The starting design is a 122-residue nanobody (VHH) directed at an SRPBCC domain-containing protein from Phenylobacterium sp. All structures and binding outcomes described here are computed, not measured.

Target sequence: MEHRIGVQAPARVVWEVLADLDSWSQWNPLYTKAQGKLAIGGALVLTLQLPDESPETIRPVVTDWTPDSLLHWKLTLAGGLVRSVRYLEIDELAEASCIFANGEIMGGLLGRYVAKRMGRKMYRGFAAMGEALKVRAEARWRAEGGNPTSAS

Starting design: QLQLVESGGGLVQPGGSLRLSCEASGFTFSDYVMGWYRQAPGKQRELVAFIYTDGSPSYADSVKGRFTISRDNAKNTVYLQMNSLRPEDTAIYYCATSNLSEIRYANIRLYWGKGTPVTVSS

Modelled complex:
Amino acid sequence: MEHRIGVQAPARVVWEVLADLDSWSQWNPLYTKAQGKLAIGGALVLTLQLPDESPETIRPVVTDWTPDSLLHWKLTLAGGLVRSVRYLEIDELAEASCIFANGEIMGGLLGRYVAKRMGRKMYRGFAAMGEALKVRAEARWRAEGGNPTSAS
Amino acid sequence: QLQLVESGGGLVQPGGSLRLSCEASGFTFSDYVMGWYRQAPGKQRELVAFIYTDGSPSYADSVKGRFTISRDNAKNTVYLQMNSLRPEDTAIYYCATSNLSEIRYANIRLYWGKGTPVTVSS
């Protein structure tokens, strides 16, 4: 499952919004609270709010991150019954134009079942996060004196 | 009310076979996924095999090709046929179950049996 959206801001600005975990509670409809540091092997503590679900606390482990480019984490539940890899990626097309891609790969013995059952809600959550990231990053870029219509 | 009772464990030589059974009661068996976990002394409990409500099996890599899971909905029983046993298969084997409709993205509730010990020793 993956959502992709165009963001009229430099990759640096998109990354600064994304990497500031403490501010996620201000803008992120999917992860309403976030604690932790971007360190490979480090755990995050996130409050997950999927559409039409009760909030859940998850403790993923960061597997990779690169400034201005990507953040990946993994989640393993019930001894591997469900596994997932979450990816948040920024692809800079021009000086102030990016694609933000965010998705998840479900695995483990029941991963395909969870993806089938929950996939629509997961995609809606990814879309909500992508739209909110776009709004916040473009506003930040404009506040720095940037102009999305001049980014070509 | 929900009960899982394992049987069939024991002492066996390397290369031998055992068949574990788990008899379930207190729930609508056909609505539940069934599985086996194992726990060696001093280690975390690990998933061995799981069988979906439709009888489709899934296995951990460490047992694939040697173990076969099956279910008999008429007898409310899940089986684990263990062949080509190795000393590293020594553990307490636990039957586990979850209601398929209650499995969420990050909310997985498992119900457990008491366990049946398996010892593979030369």

Residues are numbered sequentially along each chain, without an antibody numbering scheme. The binder's CDR3 supplies much of the interface. Its Y105 lies against target L48, L50, M106 and M122 and hydrogen-bonds to target E104, its R104 forms a salt bridge with target E53, and its I108 rests on target L77, A78 and V82. Binder L47, F50, Y52 and S58, from the framework and CDR2, cover a hydrophobic patch formed by target L81, L109 and L110. Each round is built on and compared with the reference, the best design so far.

## Round 1: Y52R and L110F

Once Y52R and L110F are made, the binder is predicted to grip the target more loosely than the starting design does. Binder Y52 lies on target L109 and L110 and hydrogen-bonds to the L109 backbone, while the binder's own L110 grazes target A78 and L81. The variant cannot be placed reliably, so its contacts are unknown. A charge beside the leucines may be unfavorable, but neither edit is isolated, and both are dropped.

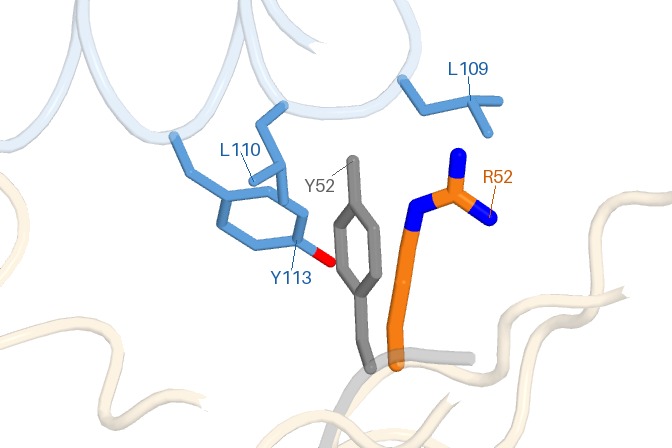
Y52R beside target L109, L110 and Y113, with the old side chain gray, the new one orange and target residues blue. Throughout, dashed lines are the polar contacts of just the one model drawn; the text goes by what most predictions agree on, which may be fewer bonds.

## Round 2: L100V

All told, the L100V variant is computed to bind more strongly. In CDR3, valine keeps the leucine's contact with target Y113, though not its backbone hydrogen bond. Binder I103 gains contact with target Y113 and V114, while some interactions elsewhere lapse, including the hydrogen bond from binder Y37 to the target A78 backbone. The shorter side chain may let the loop settle better against the target helix. L100V is carried forward.

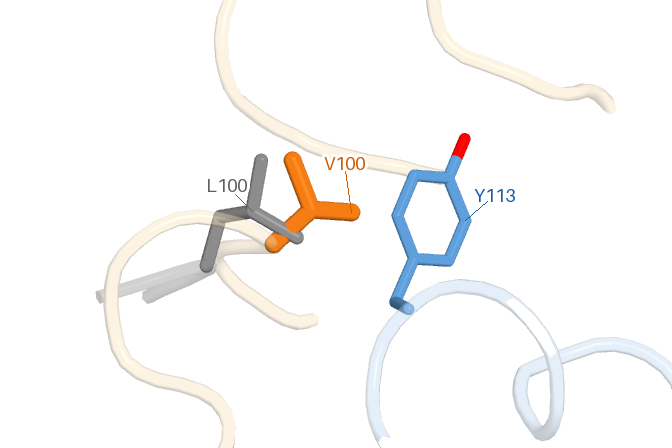
L100V beside target Y113.

## Round 3: N107S

Taken alone, the N107S variant may well match the reference in predicted affinity. The CDR3 asparagine only brushes target E56, whereas serine hydrogen-bonds to it through both backbone and side chain. Binder R104 meanwhile loses contact with target M118. The new bonds bring no net gain, perhaps because they replace bonds to water, and the edit is not kept.

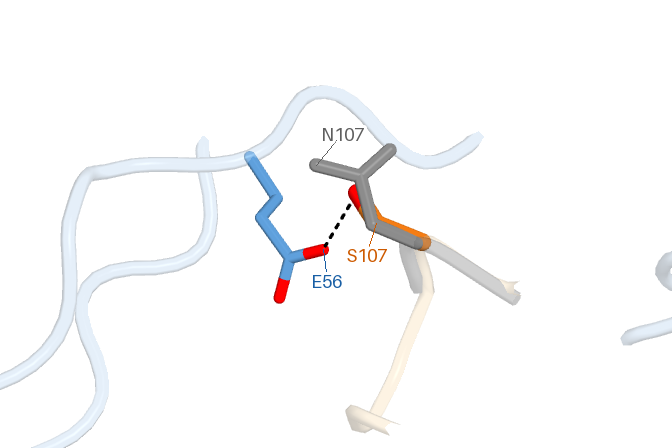
N107S beside target E56.

## Round 4: A106G and N107S

With A106G and N107S made together, the modelled grip is looser than that of the reference. Binder A106 rests against target E56; glycine replaces that contact with a backbone hydrogen bond, and S107 again bonds to E56. Since N107S alone is neutral on this reference, the loss points to the glycine or the pairing, possibly through added loop flexibility. Neither edit is kept.

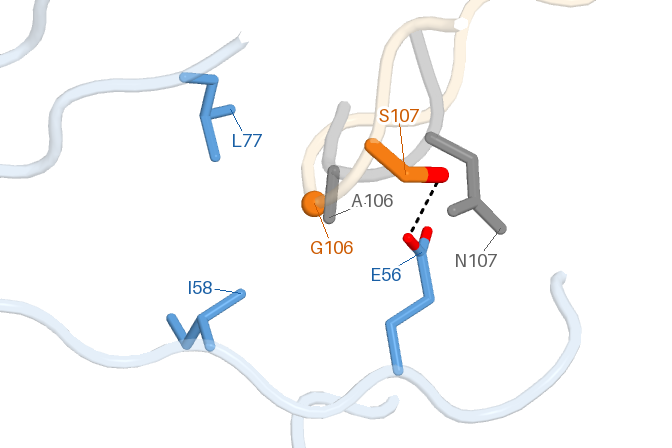
A106G and N107S with target E56, I58 and L77.

## Round 5: N99K

Overall, the N99K variant is predicted to bind more strongly. Neither residue makes a lasting contact with the target from this CDR3 position, so direct contacts do not explain the result. Elsewhere, binder Y37 regains its bond to the target A78 backbone and binder I108 settles on target L77 and L81, while a few other contacts fade. The effect may be an indirect one on loop shape. N99K joins the reference.

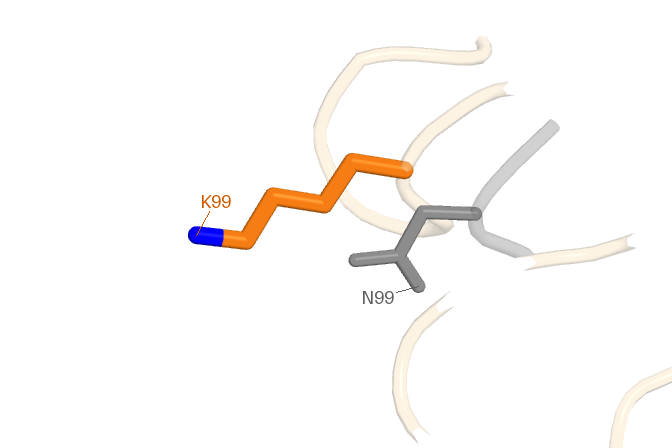
N99K, with no target residue near enough to be drawn.

## Round 6: L110D

On its own, L110D is expected to leave the binder far less tightly bound. Binder L110, in CDR3, sits at the fringe of target A78 and L81, and aspartate only skims A78. The Y37 hydrogen bond and I108 contacts gained by the binder in round 5 disappear. A carboxylate is probably costly beside this nonpolar surface, even at a position with so little direct contact. Leucine stays.

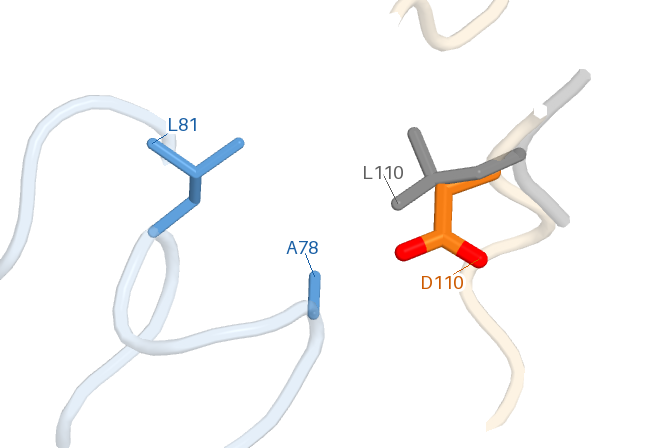
Binder edit L110D beside target A78 and L81.

## Round 7: F50L and I103L

Once F50L and I103L are made, the predicted grip is far looser. In CDR2, leucine keeps the contact of F50 with target L81 and adds L109, but binder L47 loses its hold on both. In CDR3, position 103 trades a backbone hydrogen bond to target R117 for packing against R117 and M118. Either disturbance could account for the loss, and both edits are discarded.

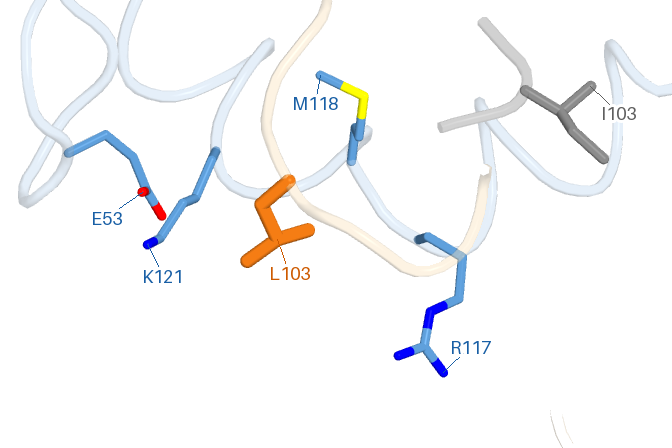
I103L near target E53, R117, M118 and K121, with the old binder laid onto the new pose.

## Round 8: I103F

All told, the I103F variant binds far more weakly in the computed comparison. Like leucine, phenylalanine leans on target R117 and M118, and the backbone bond to R117 is lost. The pose shifts, breaking the salt bridge from binder R104 to target E53 and the bond from binder Y37 to target A78. The site appears to suit the compact, β-branched shape of isoleucine, which is retained.

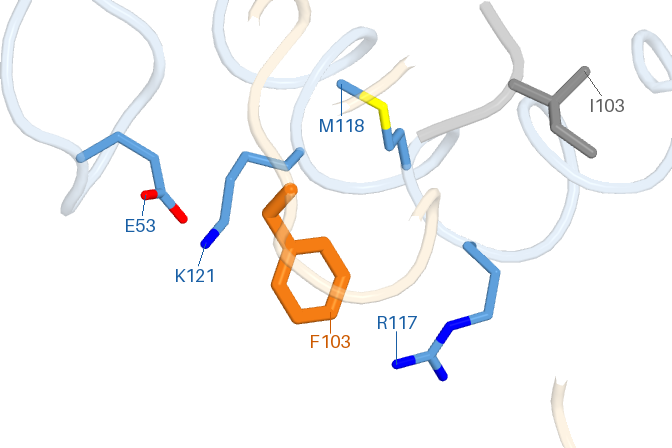
I103F near target E53, R117, M118 and K121, with the old binder superposed on the new pose.

## Round 9: A106G

Taken alone, the A106G variant is predicted to bind more tightly than the reference. Alanine's contact with target I58 gives way to a backbone hydrogen bond with target E56, and binder Y105 loses touch with target M106. Glycine may let the main chain approach this strand more closely. Round 4 differs in having N99 and S107 in the binder, so the benefit seems to depend on the surrounding loop. A106G is carried forward.

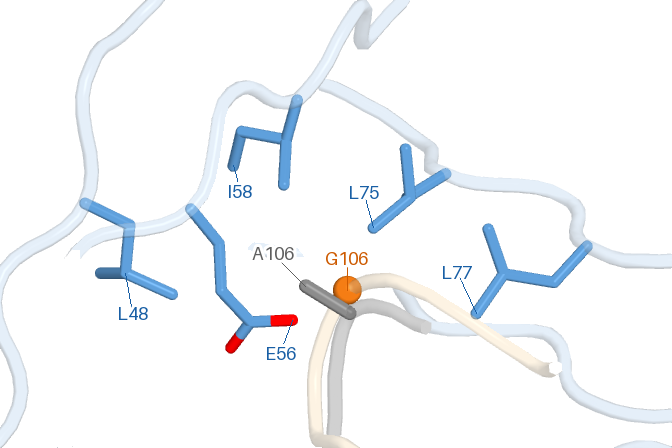
A106G among target L48, E56, I58, L75 and L77.

## Round 10: G106R

Once G106R is made, the binder is expected to hold the target far more loosely. Arginine reaches target L48, I58 and L75, hydrogen-bonds to S84 and forms a salt bridge with E104. It also comes close to the positive charge of target R86, and the backbone bond to target E56 is lost. Repulsion and the cost of burying a charge plausibly outweigh the added contacts. Glycine stays.

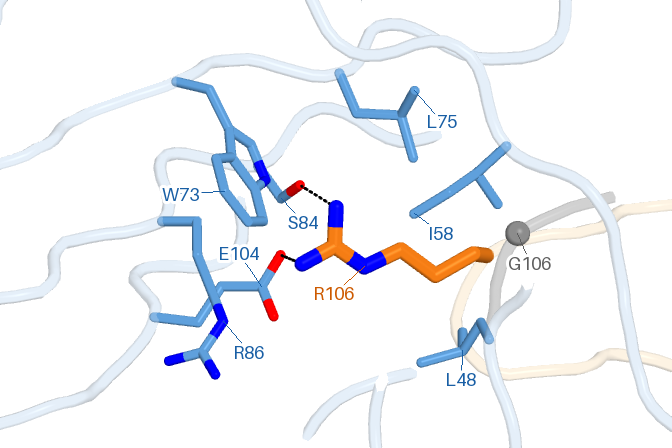
G106R among target L48, I58, L75, S84, R86 and E104.

## Round 11: F50L

Overall, the F50L variant is predicted to bind far more weakly. Binder F50 rests on target L81, whereas leucine touches target L81, L109 and L110, and binder L47 loses contact with target G80. These contacts do not readily explain so large a loss; the flat aromatic ring may fill the space better. F50L is thus unfavorable without I103L as well, and is rejected.

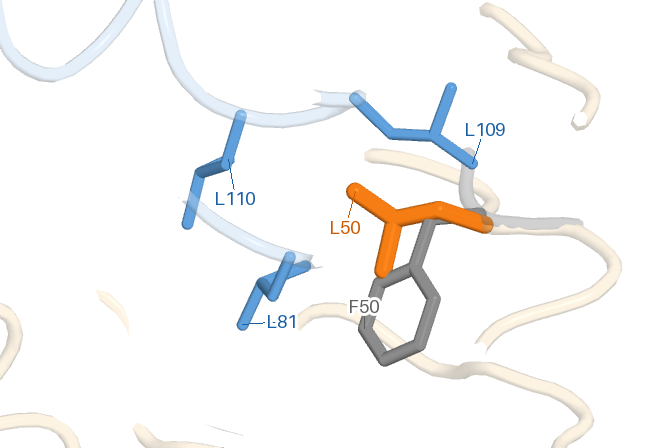
F50L beside target L81, L109 and L110.

## Round 12: Y52I

By itself, Y52I may well leave predicted binding about as tight as that of the reference. Isoleucine gives up the tyrosine's hydrogen bond to the target L109 backbone and its contacts with target L109 and L110, and meets target Y113 instead. The two arrangements appear roughly equivalent, suggesting that the hydrogen bond is dispensable. The reference is unchanged.

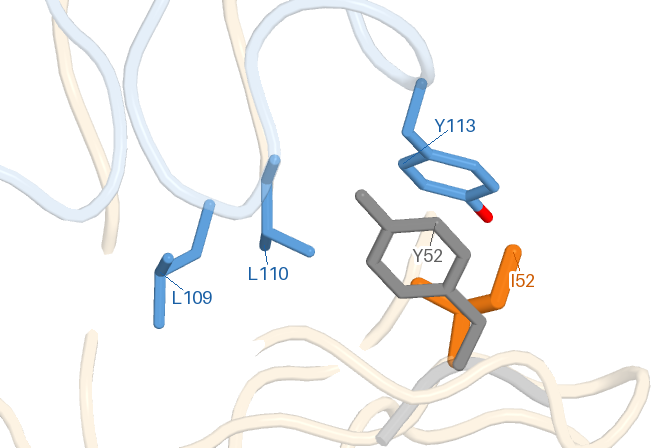
Y52I beside target L109, L110 and Y113.

## Round 13: N107Q and L110N

With N107Q and L110N in place, the computed grip is far looser. In the reference, binder N107 hydrogen-bonds to target E56 through backbone and side chain, and binder L110 lightly touches target A78 and L81. No dependable pose emerges for the variant. The result agrees with round 6 in disfavoring a polar residue at binder position 110, although the glutamine may contribute. Both edits are dropped.

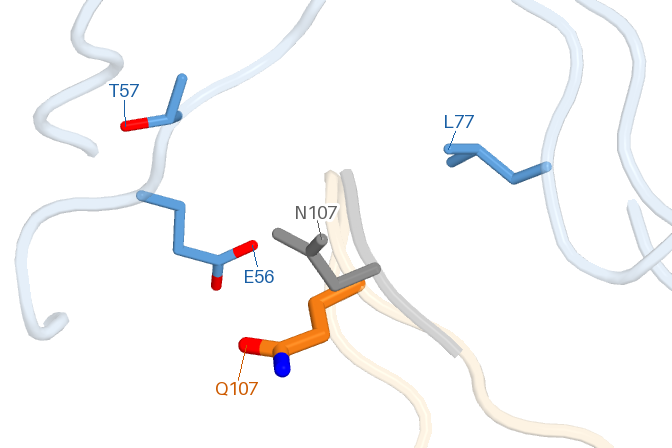
N107Q beside target E56, T57 and L77.

## Round 14: Y52V and N107S

All told, the variant with Y52V and N107S is predicted to bind more strongly. Valine leaves target L109 and L110 for Y113, which binder V33 now also contacts. Serine loses the asparagine's hydrogen bonds and only grazes target E56 and L77. Two small nonpolar side chains against the Y113 ring offer a plausible explanation, but neither edit is tested alone on this reference. Both are carried forward.

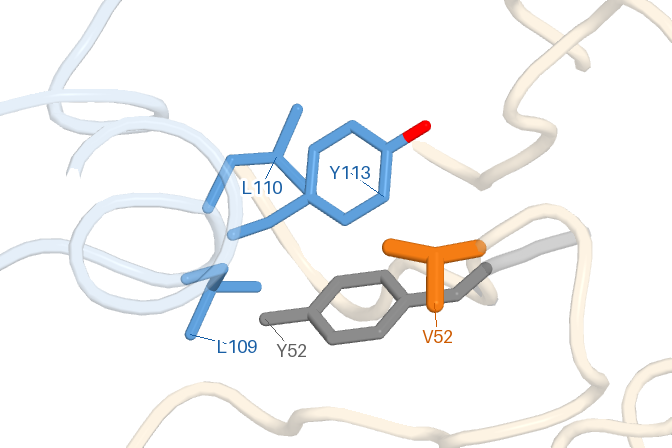
Y52V beside target L109, L110 and Y113.

## Round 15: V33L and V52Y

Taken as a pair, V33L and V52Y are expected to make binding less tight. In CDR1, leucine contacts target L110 in place of Y113. The restored tyrosine bonds to the target L109 backbone and touches target L110, R112 and Y113, but binder S58 loses its own bond to that backbone and binder F50 parts from target L110. The two larger side chains may crowd their neighbors. Both valines stay.

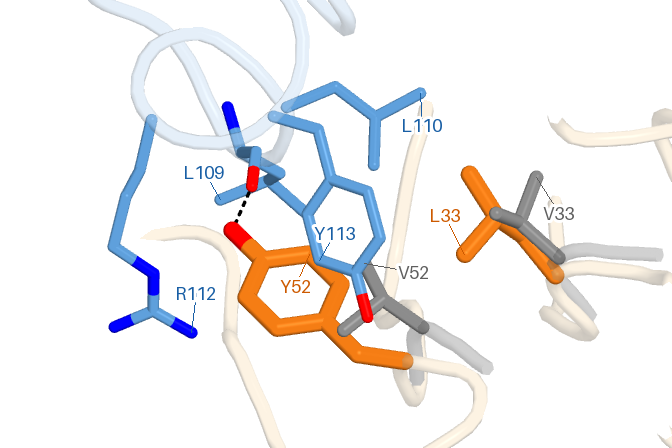
V52Y and V33L with target L109, L110, R112 and Y113.

## Round 16: F50Y and V52A

Once F50Y and V52A are made, the modelled grip is far looser. Tyrosine keeps the phenylalanine's contacts with target L81 and L110, and adds packing on target L109 and a hydrogen bond to its backbone, a bond that binder S58 loses. Alanine makes no lasting contact, and binder V33 also leaves target Y113. Uncovering Y113 or burying a hydroxyl could each be responsible. Neither edit is kept.

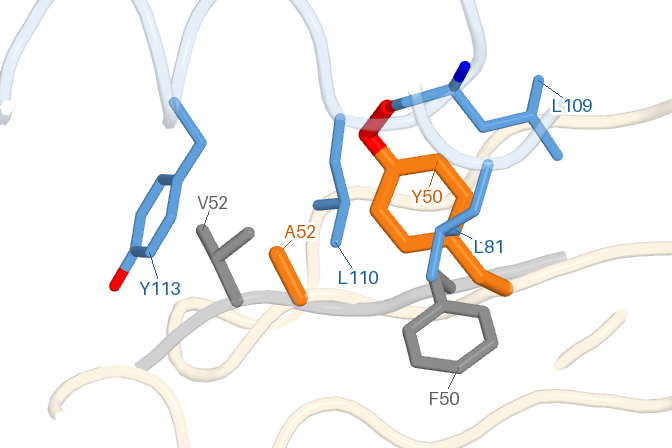
F50Y and V52A with target L81, L109, L110 and Y113.

## Round 17: G106A

Overall, the G106A variant is computed to bind more weakly. Alanine preserves the backbone bond to target E56 and adds contact with target I58, but binder Y105 loses target M118 and binder I108 loses target L81. The advantage of glycine here therefore seems to go beyond that bond, perhaps by letting the larger neighbors seat fully. Glycine is retained.

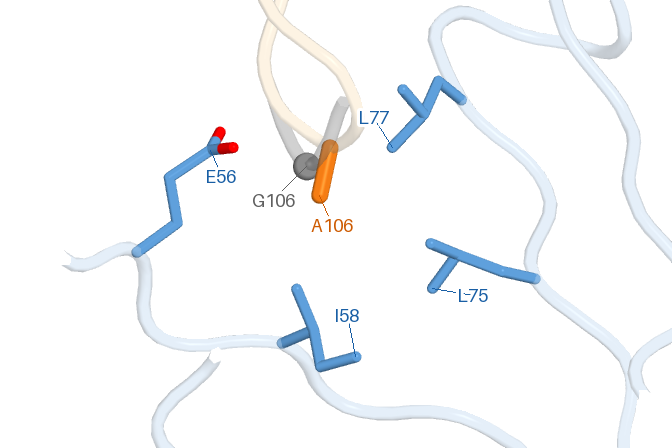
G106A among target E56, I58, L75 and L77.

## The resulting design

The best design of the series is the round 14 variant: QLQLVESGGGLVQPGGSLRLSCEASGFTFSDYVMGWYRQAPGKQRELVAFIVTDGSPSYADSVKGRFTISRDNAKNTVYLQMNSLRPEDTAIYYCATSKVSEIRYGSIRLYWGKGTPVTVSS

It differs from the start by Y52V, N99K, L100V, A106G and N107S. It is predicted to bind far more strongly, and its interface is modelled with confidence.

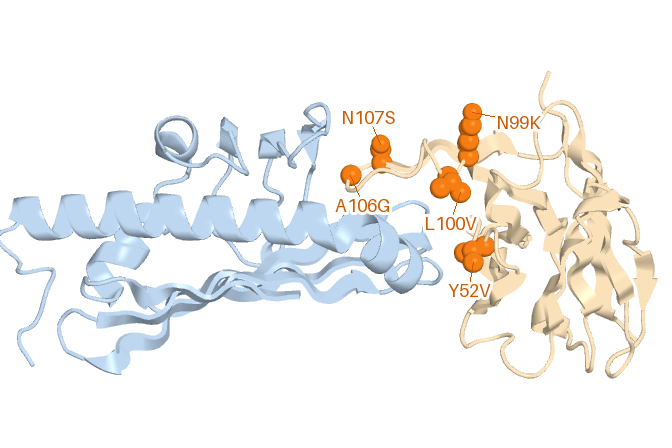
The whole final complex, with the target pale blue, the binder pale orange and side chains that differ from the start as orange spheres.

The predictions favor a CDR3 that combines nonpolar packing with well-placed polar groups. Binder Y105 sits among target L48, L50, I58, L75, M118 and M122 and bonds to E104. Binder R104 pairs with target E53 and E56, and binder I108 covers target L77, L81 and V82. Outside CDR3, binder Y37, L47 and S58 engage the target around A78, L81 and L109. None of these binder positions is varied, so their importance is inferred from contacts.

Among the varied binder positions, the predictions favor phenylalanine at 50, valines at 33, 52 and 100 around target Y113, isoleucine at 103 and leucine at 110. They also favor lysine at 99 and, in designs carrying it, glycine at 106, while 107 accepts serine or asparagine. They disfavor leucine at 50, an aromatic ring at 103, arginine at 106 and a negative charge at 110. Added contacts alone are a poor guide, since several of the weakest predicted binders gain them at the edited site while losing others nearby.